Researcher: The target is phytanoyl-CoA dioxygenase from Sphingobacteriaceae: MHDSLISISTFLEIYRLHHHPKHPQKQQDESFVKAEQIFLNIFQLGLFEIYDFLYSKCIDTDHFKHWIIDLKGQDFFNTASVQFDEQLHLTNNPHKTDFPDVLTSEQHAFWNTHGYLKIEGLVNESDCNAVCELICKTLNVDLTDPQTWYPQHELLQGLMLQKYQDEAIAHIRNHAQIKQVFSSLYKHNNIFANAEKVSYNPPVNQYFSFKGSPLHWDIDFQTGPSYYIQGLLYLNDVPANRGAFTVIPGFHHQIDEYLTNFSDPEAAISALRNKGLEIPVEGKKGDLIVWLQSLPHAASPNHSDLPRFVQYVSFNEVL

The starting minibinder is: MIEKLLDRAFSALRRSYASEDVAYLANILRKYVERYKVSEEELEELKKKFEKELKIFKRQYGFFY

A model of the two together, with the target as the first chain:
Amino acid sequence: MHDSLISISTFLEIYRLHHHPKHPQKQQDESFVKAEQIFLNIFQLGLFEIYDFLYSKCIDTDHFKHWIIDLKGQDFFNTASVQFDEQLHLTNNPHKTDFPDVLTSEQHAFWNTHGYLKIEGLVNESDCNAVCELICKTLNVDLTDPQTWYPQHELLQGLMLQKYQDEAIAHIRNHAQIKQVFSSLYKHNNIFANAEKVSYNPPVNQYFSFKGSPLHWDIDFQTGPSYYIQGLLYLNDVPANRGAFTVIPGFHHQIDEYLTNFSDPEAAISALRNKGLEIPVEGKKGDLIVWLQSLPHAASPNHSDLPRFVQYVSFNEVL
Amino acid sequence: MIEKLLDRAFSALRRSYASEDVAYLANILRKYVERYKVSEEELEELKKKFEKELKIFKRQYGFFY
Repeated sequence: MHDSLISISTFLEIYRLHHHPKHPQKQQDESFVKAEQIFLNIFQLGLFEIYDFLYSKCIDTDHFKHWIIDLKGQDFFNTASVQFDEQLHLTNNPHKTDFPDVLTSEQHAFWNTHGYLKIEGLVNESDCNAVCELICKTLNVDLTDPQTWYPQHELLQGLMLQKYQDEAIAHIRNHAQIKQVFSSLYKHNNIFANAEKVSYNPPVNQYFSFKGSPLHWDIDFQTGPSYYIQGLLYLNDVPANRGAFTVIPGFHHQIDEYLTNFSDPEAAISALRNKGLEIPVEGKKGDLIVWLQSLPHAASPNHSDLPRFVQYVSFNEVL
Repeated sequence: MIEKLLDRAFSALRRSYASEDVAYLANILRKYVERYKVSEEELEELKKKFEKELKIFKRQYGFFY
């Protein structure tokens, strides 16, 4: 094979060598960037968990391959390898595909007006509980003992637990009704789930301050705002005082004009903070919240009597 | 090597859209330093480049304040 990016075996070798300090490195070109994105989506791997392995543990390309197999299983690896090769050589993507629109006209109207949407009870309690149990096990948290709620952990930064792989997380990531919601808002079904992480927001007190980010956008301002949809699933009940997700509704209609008034994005978002513009989006276990990239948003401090548990969800479009 | 590592890492932050991932990236770079026994000179260069890239990232992406 002359094309070094045609097969998964060739890609894994090239990718591993790019992350080895003793090998000369080429500039990444557009074909490598495309292949990396397809790899991450098809194999459902988090980029930083891959980096953590490559820089701390990986000894050769076979070790990298077997690490993926250990995470995902041999049958998954074989299927994903075929899909990677097929997707990499795909030259004619349909502009639109048939999809079942699972949203009502009222839900579409709310989305268009406000730029976010809550879907109640989308995921059942047992699936949500399985992820909560995983988070608690990973962090050594006992919900009946509040003294255990404030652990330090290598994978826990702020509210974010860098945990991507587990059957419970994968079940949510691959949930058919979650995909149908995203397909309905993207207007097609040629989308691939991202490997997203989970979050843990324990109650604040005199010894523990809120560890989340303030109001922000998740936008690459080099390319500017786009029609990209982010989401989270509440894994337990989240009243307004339990660290509810907050958002400035409707700002997607204003963002392009608003940004013309600022020299940089940090100045733009700083001007929106502490103005009382954001609202909490309360929910219950199993509720999905989705929002446009262009909406300013943040988690909020938890002033309640239980931690908040969340799994993030998102999809990349194949266009 | 260091410059390309940082380029990839900050590209990943842009796609992750989470400011907390900066701390995770810093932990990964610490493991790299320890495993490959990076010299004191290379370590200082890595820290300087990381801080420079972080400042650029804050200004361009509205992530940090």

Modeller: All structures and binding changes here are predictions, not measurements.

Researcher: Should the binder substitutions Tyr17→Arg and Tyr32→Phe be avoided?

Modeller: No, they boost predicted binding, and this mutant becomes the reference. Loop residue Tyr17 only grazes target Asp218, whereas arginine rests against target Tyr228, and binder Ser19 gains hydrogen bonds to Asp218. Phe32 keeps target Pro21 and Tyr55, suggesting its hydroxyl is dispensable.

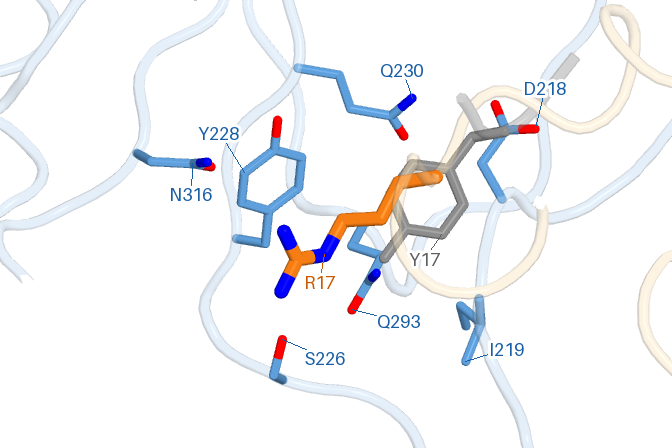
Tyr17→Arg, with the old side chain gray, the new orange, and target residues including Asp218 and Tyr228 blue. These views use one predicted model apiece and draw its polar contacts as dashes; a bond that most other predictions lack is treated as absent in the text.

Researcher: Do Arg8→Thr and Ala23→Gly sacrifice binding strength?

Modeller: Yes, predicted strength falls, so the reference stays. The shorter Thr8 loses arginine's hydrogen bond to the target's His18 backbone. Gly23 nearly lets go of target Gln157 and may loosen helix 2, where binder Tyr24 loses its hydrogen bond to target Asp52.

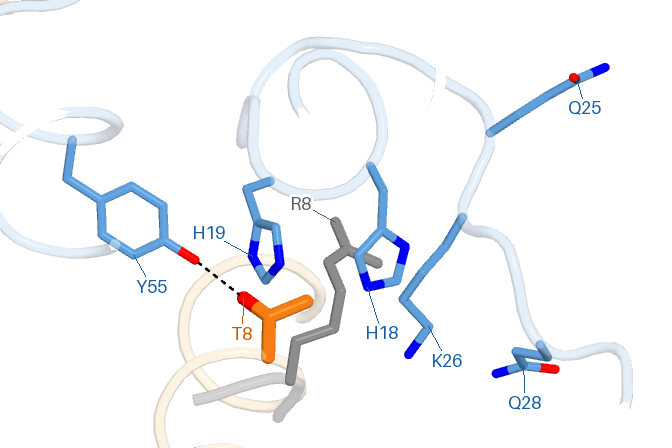
Arg8→Thr beside target His18, Gln25 and Gln28.

Researcher: Would Arg14→Lys, Ala18→Ser, Ser19→Asp and Leu25→Ile hurt the binder's grip?

Modeller: Yes, they are expected to weaken it. The binder shifts, Lys14 gives up target Asp220, and Asp19 loses serine's hydrogen bonds to target Asp218, perhaps because like charges repel. Ser18 merely brushes target Met160, though Ile25 settles against target Phe48.

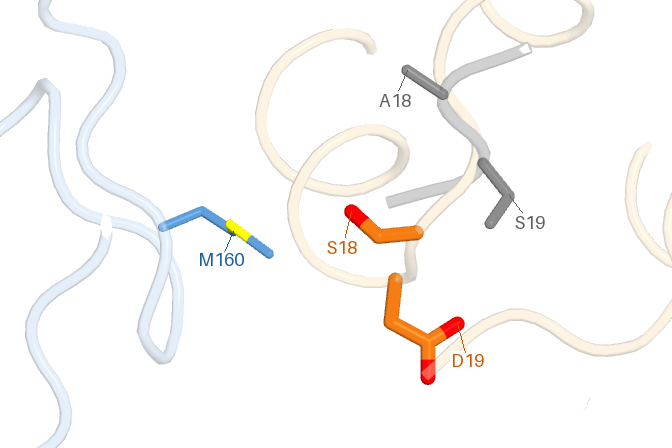
Ser19→Asp and Ala18→Ser near target Met160, with the old binder laid onto the new pose.

Researcher: Suppose Ala9→Phe and Arg59→Lys are introduced. What happens to binding?

Modeller: It is predicted to improve, making this the reference. On helix 1, Phe9 lies against target Tyr51 and Tyr55, offering far more hydrophobic surface than alanine. That plausibly outweighs losing Arg59's salt bridge to target Asp264, although neither substitution is isolated.

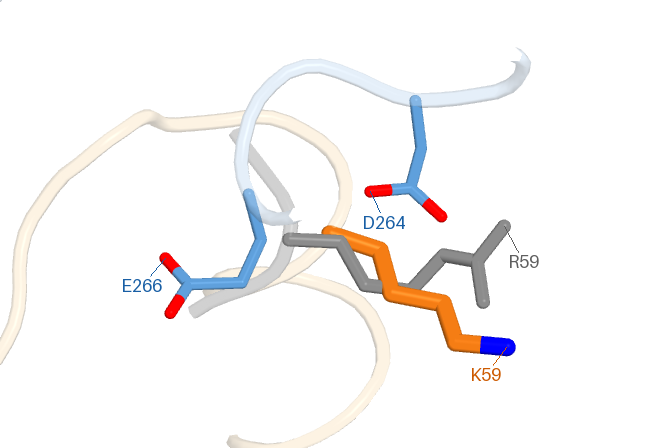
Arg59→Lys beside target Asp264 and Glu266.

Researcher: Should the combination of Arg17→Gly, Tyr24→His, Ile28→Val and Phe64→Lys be avoided?

Modeller: Yes, computed binding drops sharply, and the binder shifts. His24 lacks tyrosine's hydrogen bond to target Asp52 and its contact with target Leu155, while Gly17 loses target Tyr228. Val28 trades target Tyr51 for Tyr55. Position 64 has no lasting contact either way.

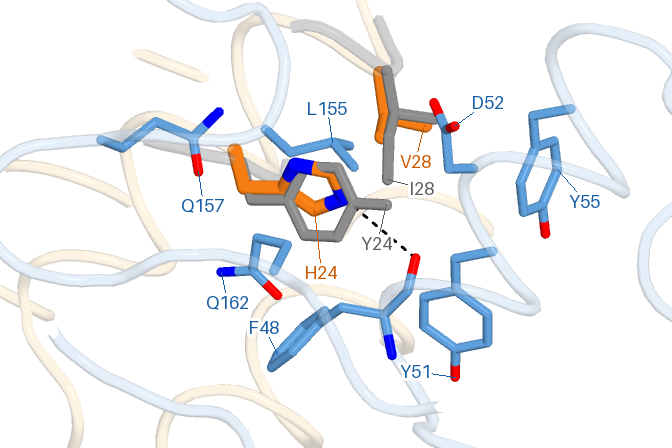
Tyr24→His and Ile28→Val among target Phe48, Tyr51, Asp52 and Tyr55.

Researcher: Do Glu20→Arg and Tyr24→Phe cost binding strength?

Modeller: Yes, a great deal in the prediction. Arg20 exchanges target Met160 for a salt bridge with target Asp218. Phe24, lacking the hydroxyl, loses target Asp52 and also leaves target Phe48, which suggests an aromatic ring alone is insufficient here.

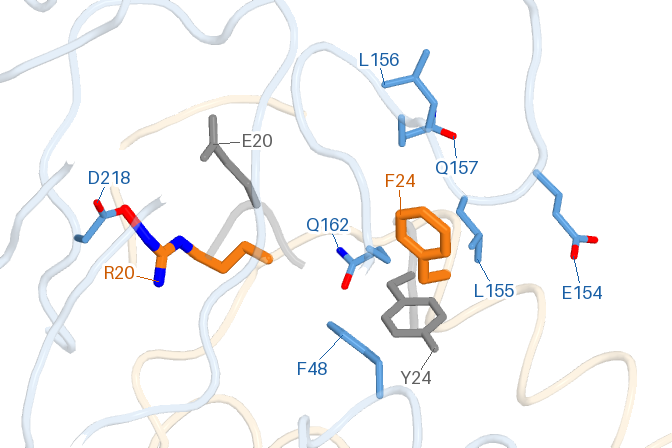
Tyr24→Phe and Glu20→Arg with target Phe48, Leu155, Gln162 and Asp218.

Researcher: Would a mutant with Ala12→Ser, Glu20→Ala, Tyr61→Trp and Phe64→Val loosen the grip?

Modeller: Yes, modelled binding is far weaker. Polar Ser12 loses alanine's snug fit against target Phe48 and Tyr51, and Ala20 no longer reaches target Met160. Either loss could matter. Trp61 keeps tyrosine's partners, and position 64 stays unengaged.

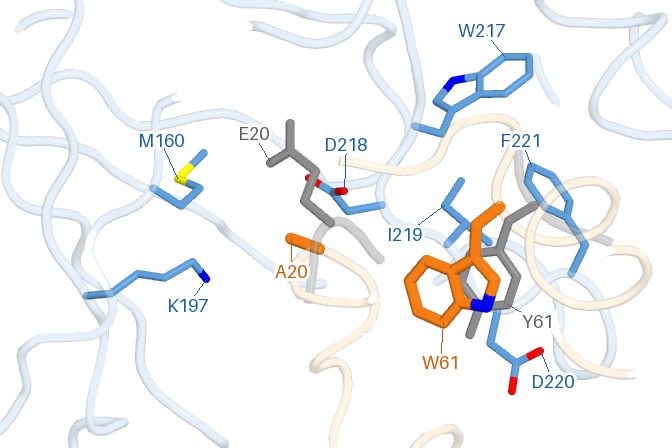
Tyr61→Trp and Glu20→Ala with target Met160, Asp218, Ile219 and Asp220.

Researcher: Suppose the binder takes Arg8→Thr, Asn27→Leu, Gln60→Glu and Tyr61→Lys. What follows?

Modeller: Predicted binding improves, and this becomes the reference. Thr8 keeps a hydrogen bond to target Gln25 and adds target Tyr51. Leu27 leans on target Glu154, and Glu60 retains the hydrogen bond to target Gln222. Lys61 leaves target Asp218 but stays by Ile219 and Asp220, an acidic stretch that may suit its charge. Binder Arg14 also gains a salt bridge to Asp220. Thr8 fares worse in the Gly23 mutant, so its context seems to matter.

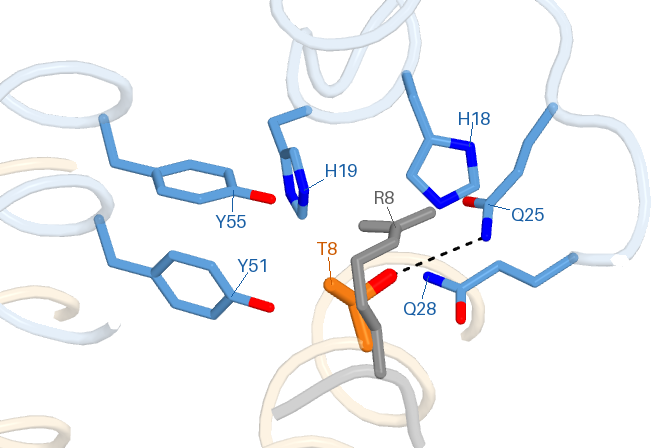
Arg8→Thr beside target His18, Gln25 and Tyr51.

Researcher: Should Leu5→Gln, Leu13→Ile, Arg17→Pro and Phe32→Met be avoided?

Modeller: As a set, yes: predicted binding drops. Pro17 loses target Tyr228 and Gln230 and may constrain the loop, while Ile13 loses a faint contact with target Phe48. Gln5 adds a hydrogen bond to target Tyr55, which Met32 also reaches, but apparently these do not compensate.

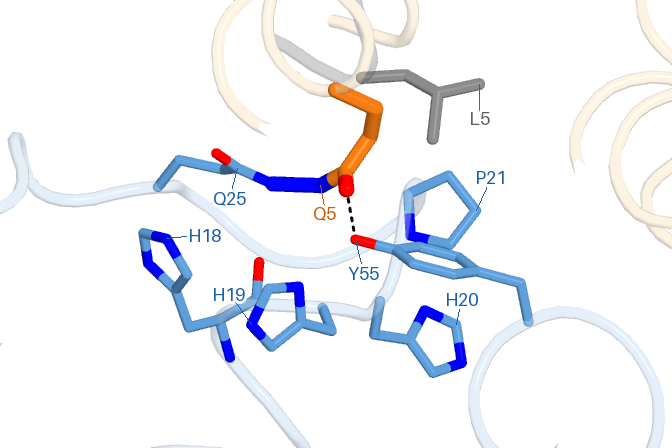
Leu5→Gln near target Pro21 and Tyr55.

Researcher: Do Glu60→Tyr and Phe64→Met sacrifice strength?

Modeller: No, computed strength is about the same, and the reference stays. Tyr60 swaps the hydrogen bond to target Gln222 for a backbone one with target Phe221. Met64 loses target Pro214, while binder Phe63 picks up target His216, so the changes may cancel.

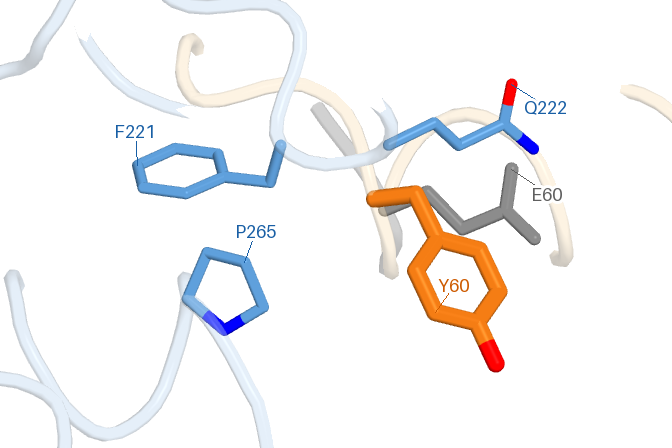
Glu60→Tyr beside target Phe221, Gln222 and Pro265.

Researcher: Would Arg14→Tyr with Ser16→Arg hurt the grip?

Modeller: Yes, it is predicted to weaken. Uncharged Tyr14 still meets target Asp220 but cannot form the salt bridge. In the loop, Arg16 contacts target Leu47 instead of Phe48, and binder Glu20 and Ala23 both lose target Gln157.

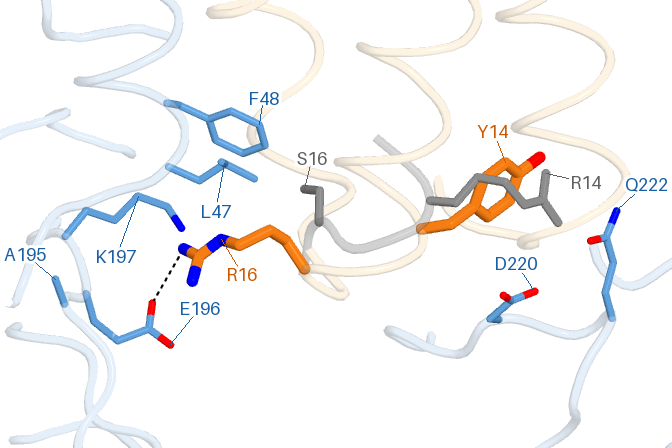
Ser16→Arg and Arg14→Tyr with target Leu47, Phe48 and Asp220.

Researcher: Suppose Tyr24→Leu and Lys31→Asn go in. How does binding respond?

Modeller: It is expected to weaken greatly. Leu24 keeps target Phe48 and Gln162 but loses Asp52, Leu155 and Gln157. Short, neutral Asn31 forfeits salt bridges to target Asp52 and Glu154. Helix 2 thus loses both polar links to Asp52.

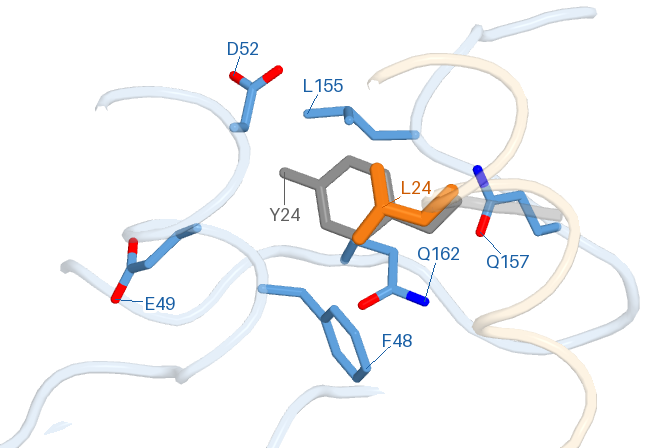
Tyr24→Leu among target Phe48, Asp52, Leu155 and Gln162.

Researcher: Should Tyr24→Leu be avoided when paired with Leu5→Phe instead?

Modeller: Yes, predicted binding falls steeply even with binder Lys31 intact. Phe5 meets target Tyr55 as leucine does, while Leu24 sheds the same partners as before, making position 24 the likelier cause.

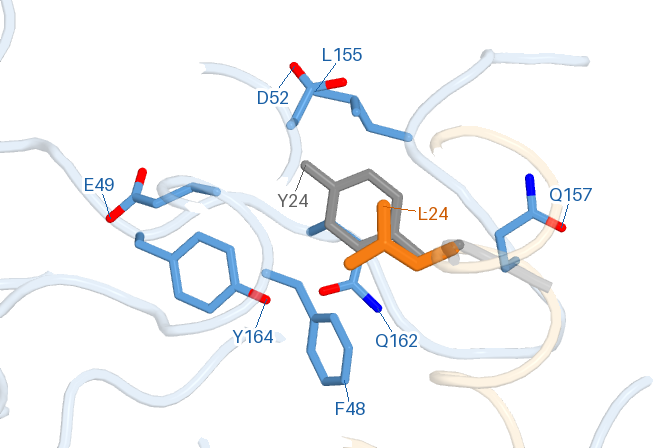
Tyr24→Leu with target Phe48, Asp52, Gln157 and Tyr164.

Researcher: Do Ala12→Ile and Lys61→Glu sacrifice strength?

Modeller: Yes, the computed loss is large. Glu61 leaves target Ile219 and Asp220, possibly through charge repulsion. Ile12 adds target Leu47, but its bulk may disturb its neighbours: binder Arg14 and Arg15 lose their salt bridges to target Asp220 and Glu36.

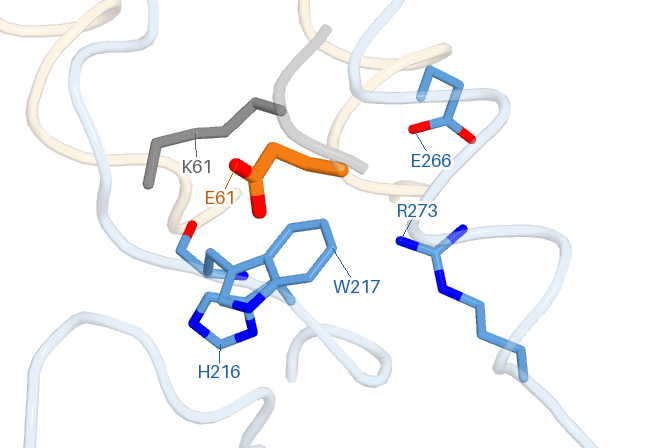
Lys61→Glu with target His216, Trp217, Glu266 and Arg273, the old binder laid onto the new pose.

Researcher: Would Leu5→Glu, Tyr24→Phe, Leu25→Met and Glu60→Leu hurt the binder's hold?

Modeller: Yes, predicted binding is far weaker, and the binder sits differently. Glu5 loses target Tyr55, Phe24 target Asp52, and Met25 target Tyr51. Leu60 moves from target Gln222 to Glu36, Gln37 and Leu47. That rearrangement obscures any single cause.

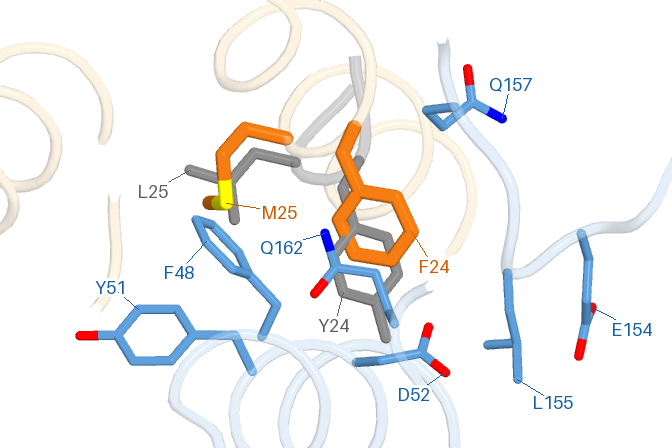
Tyr24→Phe and Leu25→Met among target Phe48, Tyr51 and Asp52.

Researcher: Which design is best overall?

Modeller: The reference carrying Arg8→Thr, Ala9→Phe, Tyr17→Arg, Asn27→Leu, Tyr32→Phe, Arg59→Lys, Gln60→Glu and Tyr61→Lys. It is predicted to bind far better than the start, with a confidently modelled interface.

Its sequence is: MIEKLLDTFFSALRRSRASEDVAYLALILRKFVERYKVSEEELEELKKKFEKELKIFKKEKGFFY

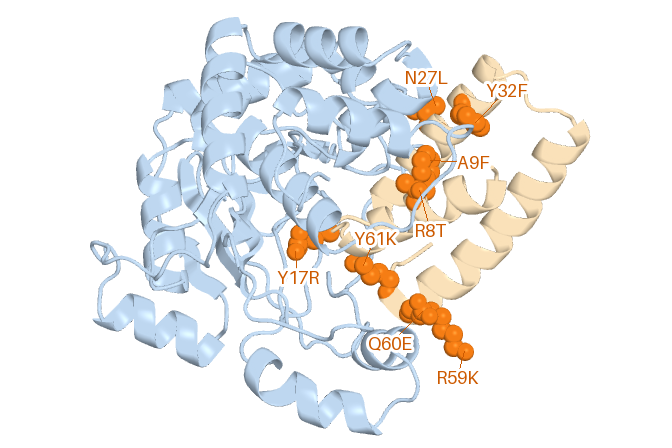
The final complex, with the target pale blue, the binder pale orange, and side chains that differ from the start as orange spheres.

Researcher: What does this target want from a binder?

Modeller: On helix 2, the predictions favor Tyr24, whose ring lies among target Phe48, Leu155 and Gln162 while its hydroxyl bonds to target Asp52. Every mutant replacing it fares far worse, though each carries other substitutions. Complementary charges flank it: binder Lys31 for target Asp52 and Glu154, and binder Asp21 for target Lys197.

On helix 1, they favor hydrophobic Leu5, aromatic Phe9 and small Ala12 over the target's Phe48, Tyr51 and Tyr55 patch. Toward the acidic target loop bearing Asp218 and Asp220, they favor positive side chains: binder Arg14, Arg17 and Lys61.

Judging only from combined substitutions, they discourage acids at binder positions 19 and 61, a polar or bulky residue at 12, and giving up Arg14, Arg17 or, above all, Tyr24.